The target is a PAAR domain-containing protein from Vibrio.

Target sequence: MSRSVITKGCKTTTGGMVLSGVSNLPLFHSPITQIGTQATCPACKKGIGTIEPLEPVPFTVDHVQAALEGDIVACGCPKGSNTVIANSQSMTVSKQSNGHITVFEPTR

Starting nanobody, numbered sequentially along the chain: QVQLVESGGGSVQAGGSLRLSCAASGVLSNLLGMGWFRQAPGKQREFVAAIKGSTGKTYYADSVKGRFTITRDNAKNTMYLQMDSLKPEDTAVYYCNAVILEPPSDLHYYWGQGTQVTVSS

This is the structural model for those sequences.
């Protein structure tokens, strides 16, 4: 099963937005982001939260787990109701049956 | 561990040309891309050019389009930046950057130490 990598500017299911990424090198459309990055949430009074992993995935960016589509924004909404959405041109990550991780870049 | 070694910097008069090189060495599992950034005194580091490892697609900052050309030698894991029609505003320290997917699965960003480019009017 493959999951798309989250970048700066990606939206969330409650209408929020991922605020930062690792680098301005334009190889991946937008800066790739990590667990612990902040995203906004317009649907709750807290208004912001950190990205937490949906599940452990052994894919990291500079030694911190990458944020992937479906990861949770720990804002003021019920846990799991605010999740990050990748854009259509995102890099994807697949976990193979042997435990290896495969990374696919957009073909564009 | 990967190391990036820049070379080719120096001094040139306006209108001249320089060619920068960035050689990547060490354990290169999957080189996803390389690029150049520059930083002039008192300014923030800015993007110059990049080349994607998988497709060879190139990217340029607007300020250098048409004057700079990035290329790659896949056999040597070396990127080049051909800089033509140089202007005094191109004066900066130029930094090589590489993005490598390291085993088992870390997307790691490496930087070189930088090479000085000086363009006199």
């Amino acid at each position: 099963m493959s999951r798309s990598v989250i970048t700066k500017g990606c939206k969330t299911t409650t209408g929020g937005m991922v605020l930062s990424g690792v680098s301005n090198l334009p190889l991946f459309h937008s800066p790739i982001t990590q667990i612990g990055t902040q995203a906004t949430c317009p649907a709750c009074k807290k208004g912001i939260g950190t990205i937490e992993p949906l599940e452990p995935v052994p894919f990291t960016v500079d030694h911190v787990q990458a944020a992937l589509e479906g990861d949770i924004v720990a804002c003021g909404c019920p846990k799991g109701s605010n999740t990050v959405i990748a854009n259509s041109q995102s890099m994807t990550v697949s976990k193979q049956s042997n435990g290896h991780i495969t990374v696919f870049e957009p073909t564009r | 561990q990967v190391q990036l070694v820049e070379s080719g910097g120096g001094s040139v008069q306006a209108g001249g040309s320089l060619r920068l090189s960035c050689a990547a060495s060490g354990v290169l599992s999957n080189l996803l891309g390389m690029g150049w950034f520059r930083q002039a005194p008192g300014k923030q580091r800015e993007f110059v050019a990049a080349i994607k490892g998988s497709t060879g697609k190139t990217y340029y900052a607007d300020s250098v389009k048409g004057r700079f050309t990035i290329t790659r030698d896949n056999a040597k894991n070396t990127m080049y930046l051909q800089m033509d029609s140089l202007k005094p505003e191109d004066t900066a320290v130029y930094y090589c950057n590489a993005v490598i997917l390291e085993p088992p699965s870390d997307l790691h960003y490496y930087w070189g130490q930088g090479t000085q480019v000086t363009v006199s009017s």

Every structure and binding outcome here was computed, and none was measured.

The first mutant was G33S+Y109M. The binder's G33 grazed target L27, while its Y109 lay against target V22 and S23 and made a backbone hydrogen bond to D62. The predicted effect on binding was unfavorable. No reliable bound structure emerged, so neither replacement could be singled out.

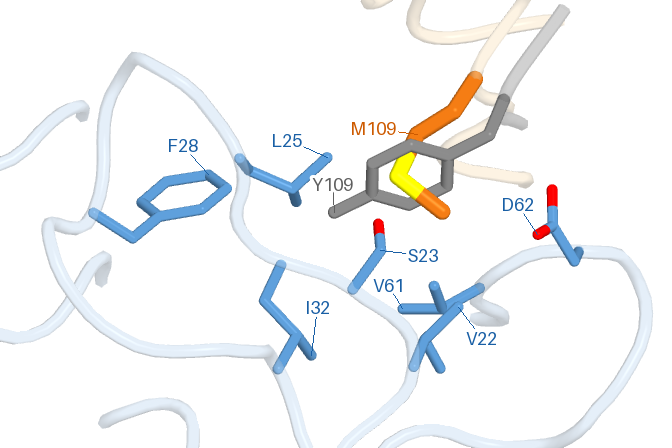
Y109M near target V22, S23 and D62, with the old side chain in gray, the new one in orange and target residues in blue. Each close-up shows one of several predicted models, with close polar atoms joined by dashes; the text counts only contacts that most of the models share.

Next came Y59R+V99W+L107Y. Binder Y59 rested on target P26 and L27, and V99 on F28. Binder L107 sat among target F28, I32, F59 and V61, its backbone hydrogen-bonded to those of T60 and D62. The model said this mutant weakened the interface. It could not be placed with confidence, perhaps because the larger rings crowded a hydrophobic patch.

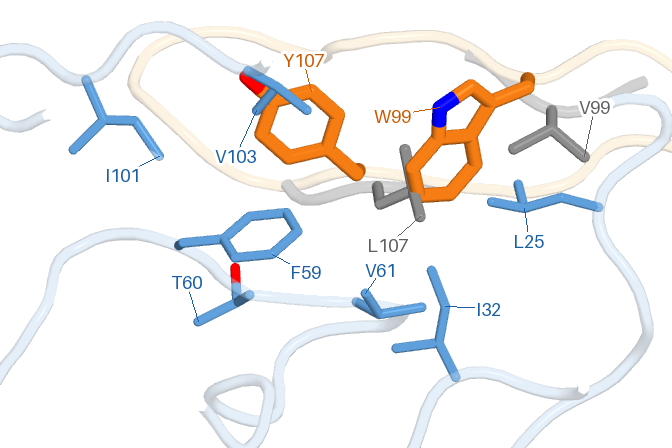
L107Y and V99W near target L25, I32, F59 and V61.

L32I+K52R+L107K changed that same leucine along with binder L32, which touched target F28, and K52, which touched target L27 and E105. The modeling suggested much looser binding than for the starting design. The complex was again uncertain. Burying a charge is costly, which made lysine at 107 a plausible culprit.

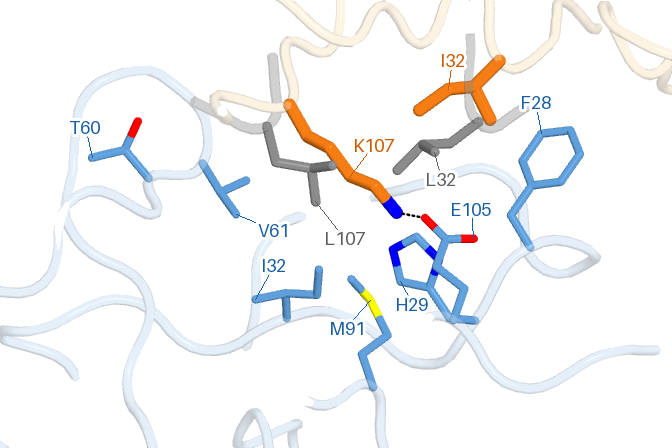
L107K and L32I near target F28, I32, V61 and E105.

In G35L+S105Y+L107E, binder G35 had skimmed target L25, while S105 had leaned on target F59 and I101 and hydrogen-bonded to T60. L107 had occupied its hydrophobic patch. Predicted affinity stood far below that of the starting design. With no dependable structure, either the added bulk or the charge at 107 could have been responsible.

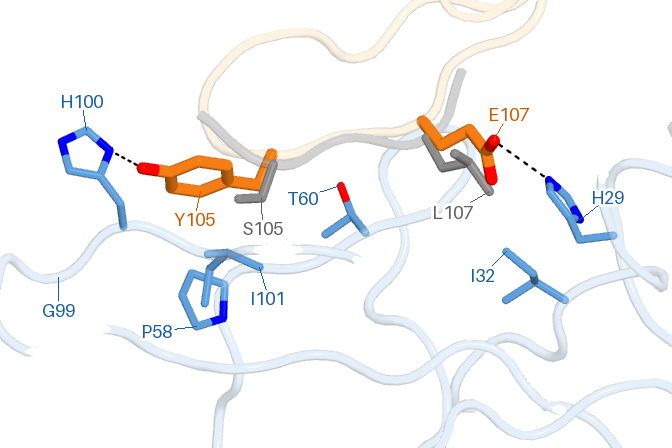
L107E and S105Y near target I32, P58, T60 and I101.

A50F+Y109K replaced a binder alanine at the edge of target L25, P26 and L27, plus the tyrosine beside target V22 and S23. The computed verdict was strongly detrimental. No convincing complex formed. Phenylalanine may have lacked room, or lysine may have suited its largely nonpolar surroundings poorly.

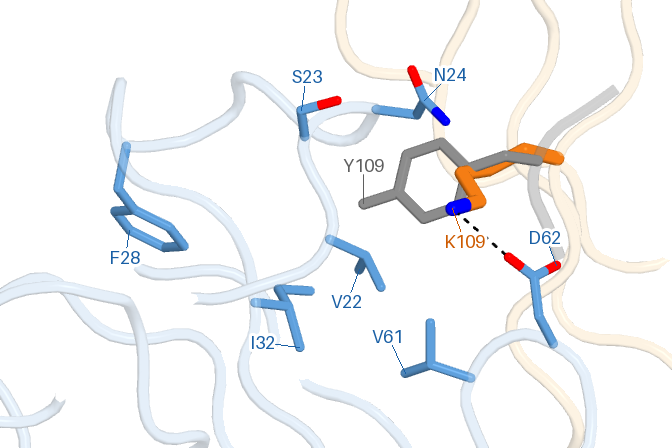
Y109K near target V22, F28, I32 and D62.

L32I+K52R+Y109F revisited the binder residues touching target F28 (L32), L27 and E105 (K52), and V22, S23 and D62 (Y109). The prediction was favorable, and this became the best design so far.

Binder I32 added contact with target E105, while R52 formed a salt bridge with E105 and a hydrogen bond to the L27 backbone. F109 kept the tyrosine's contacts and also reached target F28, I32 and V61, probably because a ring without a hydroxyl settled more easily among them. Credit was shared, but the presence of L32I+K52R here strengthened the earlier suspicion of L107K.

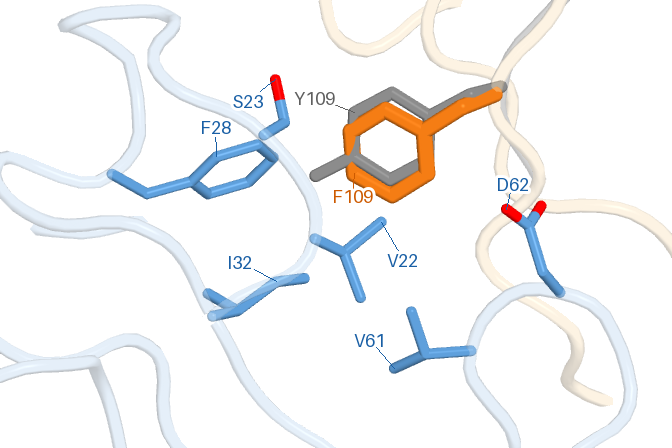
Y109F near target V22, F28, I32 and V61.

K57E+V99L+F109Y followed. Binder K57 had brushed target R108, V99 had touched F28, and F109 had spanned the patch from V22 to V61. The model said the interface was weaker than in the best design so far. E57 and L99 contacted much the same residues as their predecessors, but Y109 lost target F28, I32 and V61. That fit the idea that the hydroxyl kept the ring out of this patch.

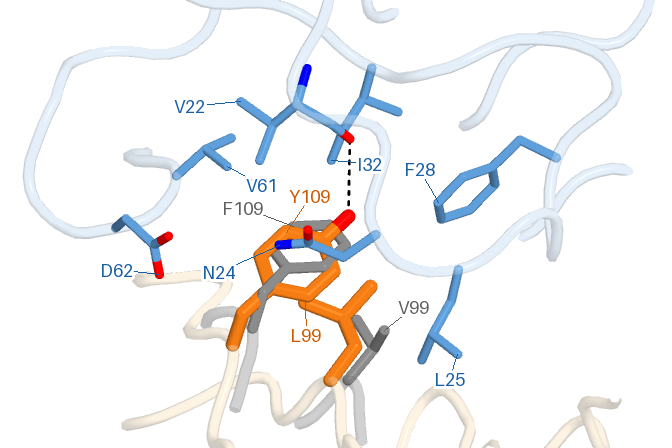
F109Y and V99L near target V22, F28, I32 and V61.

V99F+D106E enlarged the binder's valine beside target F28 and its aspartate, which hydrogen-bonded to target T60, H63 and the backbone of D62 and H63. The modeled complex suggested far looser binding. E106 lost those bonds and merely grazed T60, as if too long for the site. F99 reached target L25 and I32, but binder L107 and F109 both lost touch with that isoleucine, suggesting crowding.

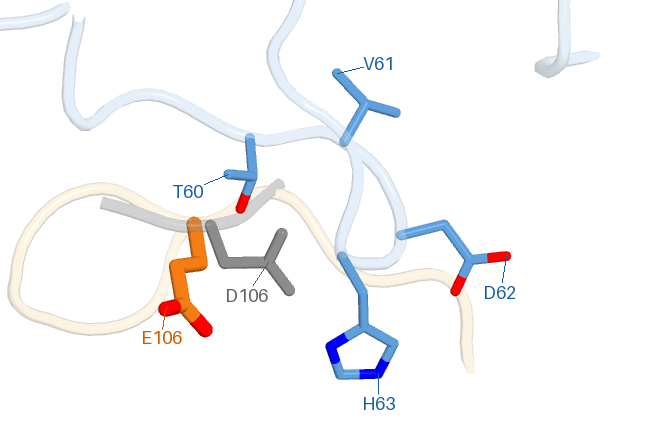
D106E near target T60, D62 and H63.

I32T+N97D+L107Q put polar replacements at binder I32, which touched target F28 and E105, at N97, on the fringe of S23 and L25, and at L107, whose patch now included target M91. Expected affinity fell far below that of the best design so far. The binding arrangement was unresolved, though lost hydrophobic burial was a reasonable explanation.

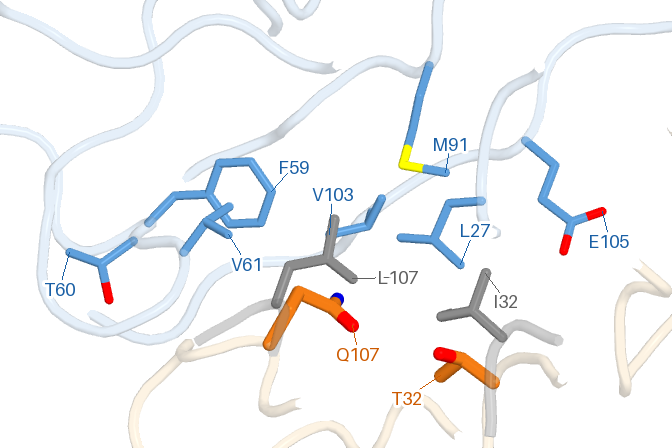
L107Q and I32T near target F59, V61, M91 and E105.

R52L+S105A changed the binder arginine that bonded to target L27 and E105, and the serine beside target F59, T60 and I101. The computed verdict was heavily detrimental. L52 still touched E105 but could make neither of arginine's bonds, and binder I32 lost its contacts too. A105 gave up a hydrogen bond to T60 while keeping the backbone pairing and its nonpolar neighbors.

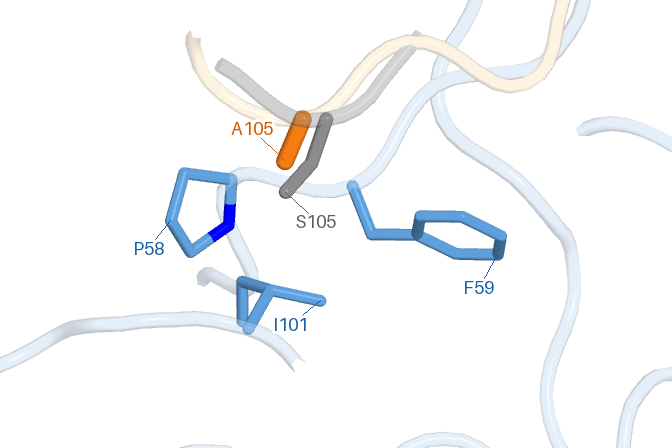
S105A near target P58, F59 and I101.

K57E+S105A paired the same serine replacement with one at the binder lysine that brushed target R108. The predicted effect was favorable, making this the best design so far.

E57 made fuller contact with R108, plausibly because an acid suited that positive neighbor better than lysine did. A105 still lay against target F59 and I101 and paired with the T60 backbone. The serine hydroxyl thus seemed dispensable, pointing to R52L as the previous mutant's main problem.

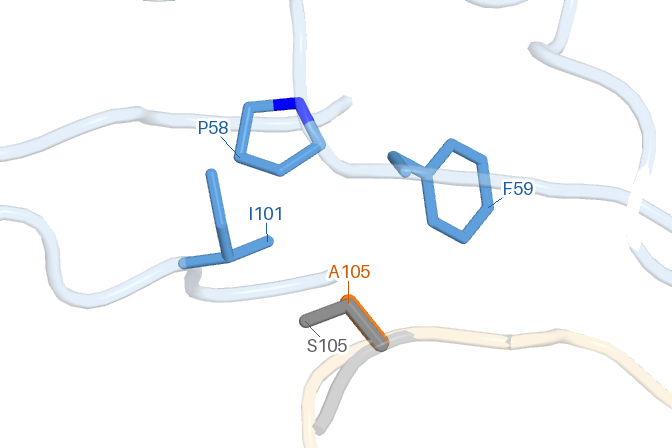
S105A beside target P58, F59 and I101.

In S54N+T55D, binder S54 had hydrogen-bonded to target E105, while T55 had no lasting target contact. The model said the pair weakened the interface. N54 kept the bond and D55 found no partner, but binder R52 lost its bonds to target L27 and E105. The replacements may have disturbed how this loop, CDR2, positioned its arginine.

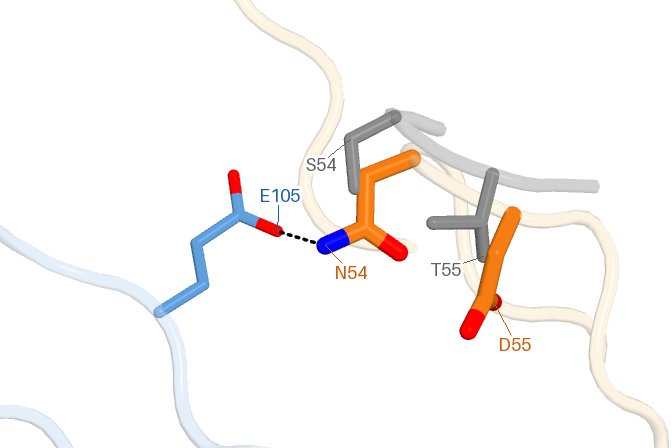
S54N and T55D near target E105.

S54N+V99L lengthened both the binder serine bonded to target E105 and the valine against F28. The modeled complex suggested looser binding than for the best design so far. N54 lost the hydrogen bond. L99 still touched F28, but binder L107 lost target F28 and I32, and binder F47 lost L25. The extra carbon at 99 may have unsettled the surrounding fit.

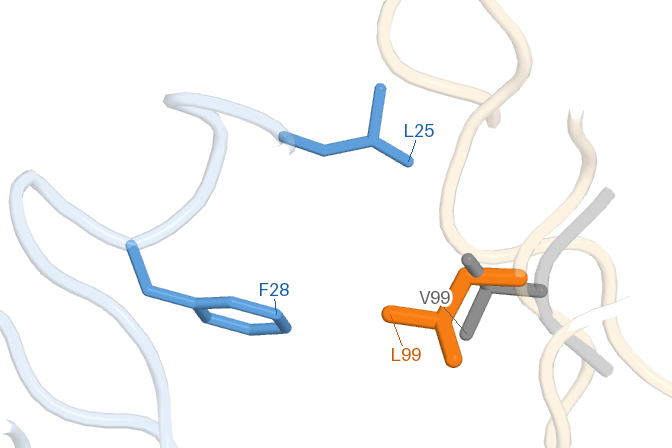
V99L near target L25 and F28.

T55D+E57D changed the binder threonine that had no regular partner and the glutamate resting on target R108. Predicted affinity rose above that of the best design so far, and both replacements were carried forward.

D55 formed a salt bridge with R108, while D57 dropped out of contact and binder R52 let go of target L27. The new charge pair probably outweighed those losses. Since D55 had made no such bridge alongside N54 and E57, its value seemed to depend on its neighbors.

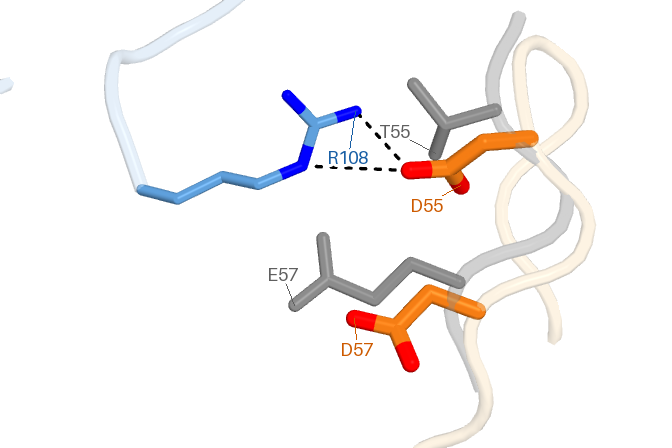
E57D and T55D near target R108.

S54N+V99L was then tried on this new background, where binder S54 bonded to target E105 and V99 touched both L25 and F28. The computed verdict was detrimental. N54 kept its bond this time, but L99 lost target L25, and again binder F47 lost L25 and L107 lost F28. The repeat suggested that leucine fit less well than valine, although it was never tested alone.

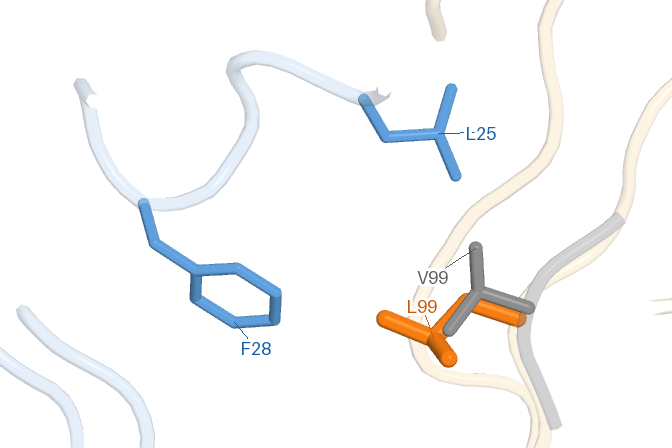
V99L beside target L25 and F28.

S54N+H108Y combined the replacement beside target E105 with one at binder H108, which lay against target D62 and H63 and hydrogen-bonded to D62. The prediction was strongly unfavorable. N54 held on to E105, and Y108 retained both neighbors but lost the hydrogen bond. Because other S54N mutants had fallen less, losing the histidine probably added to the damage.

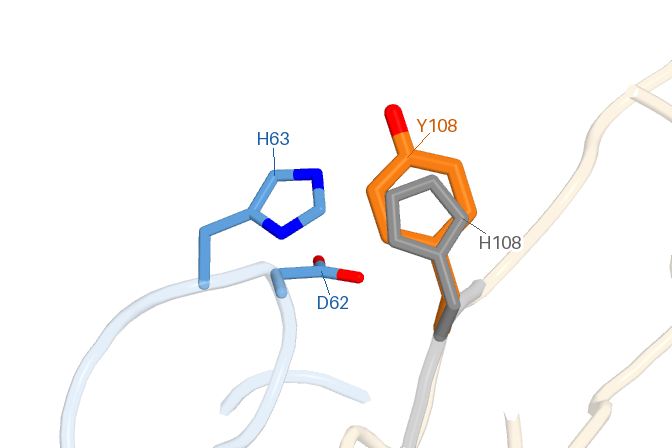
H108Y near target D62 and H63.

The best design overall was the T55D+E57D mutant, predicted to bind far better than the start and modeled with a confident interface. In all, it carried L32I+K52R+T55D+K57D+S105A+Y109F.

Final sequence: QVQLVESGGGSVQAGGSLRLSCAASGVLSNLIGMGWFRQAPGKQREFVAAIRGSDGDTYYADSVKGRFTITRDNAKNTMYLQMDSLKPEDTAVYYCNAVILEPPADLHFYWGQGTQVTVSS

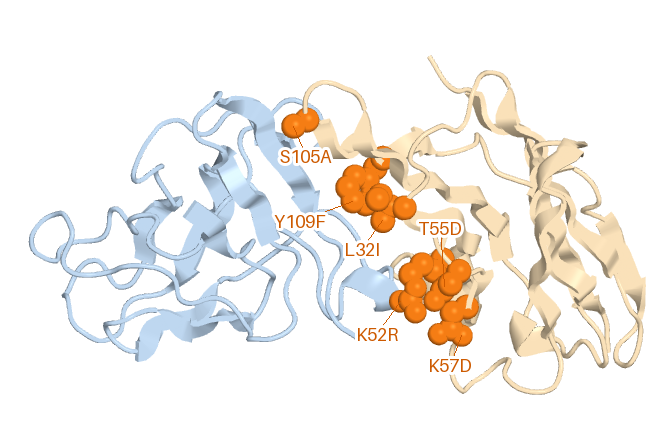
The final complex, with the target in pale blue, the binder in pale orange and side chains that differ from the start as orange spheres.

The predictions favored a binder whose CDR3 loop paired with the target backbone at T60 and D62 and covered the hydrophobic patch around target F28, I32, F59 and V61. That meant leucine at binder 107, phenylalanine at 109 and a compact valine at 99, with alanine sufficient at 105. Alongside, binder D106 and H108 supplied hydrogen bonds to target T60, D62 and H63, while F37, F47 and Y59 covered the target's N24 to L27 stretch.

In CDR2, the predictions favored a small serine at 54 for target E105 and an aspartate at 55 for target R108. Arginine also fared better than leucine at binder 52, though in the final model it sat beside the like-charged R108 and had lost its E105 salt bridge, leaving its role uncertain.

They argued against charged, polar or bulky replacements at binder 107, larger side chains at 54, 99, 106 and 108, and tyrosine, methionine or lysine at 109. Because every mutant combined replacements, each of these preferences remained an inference.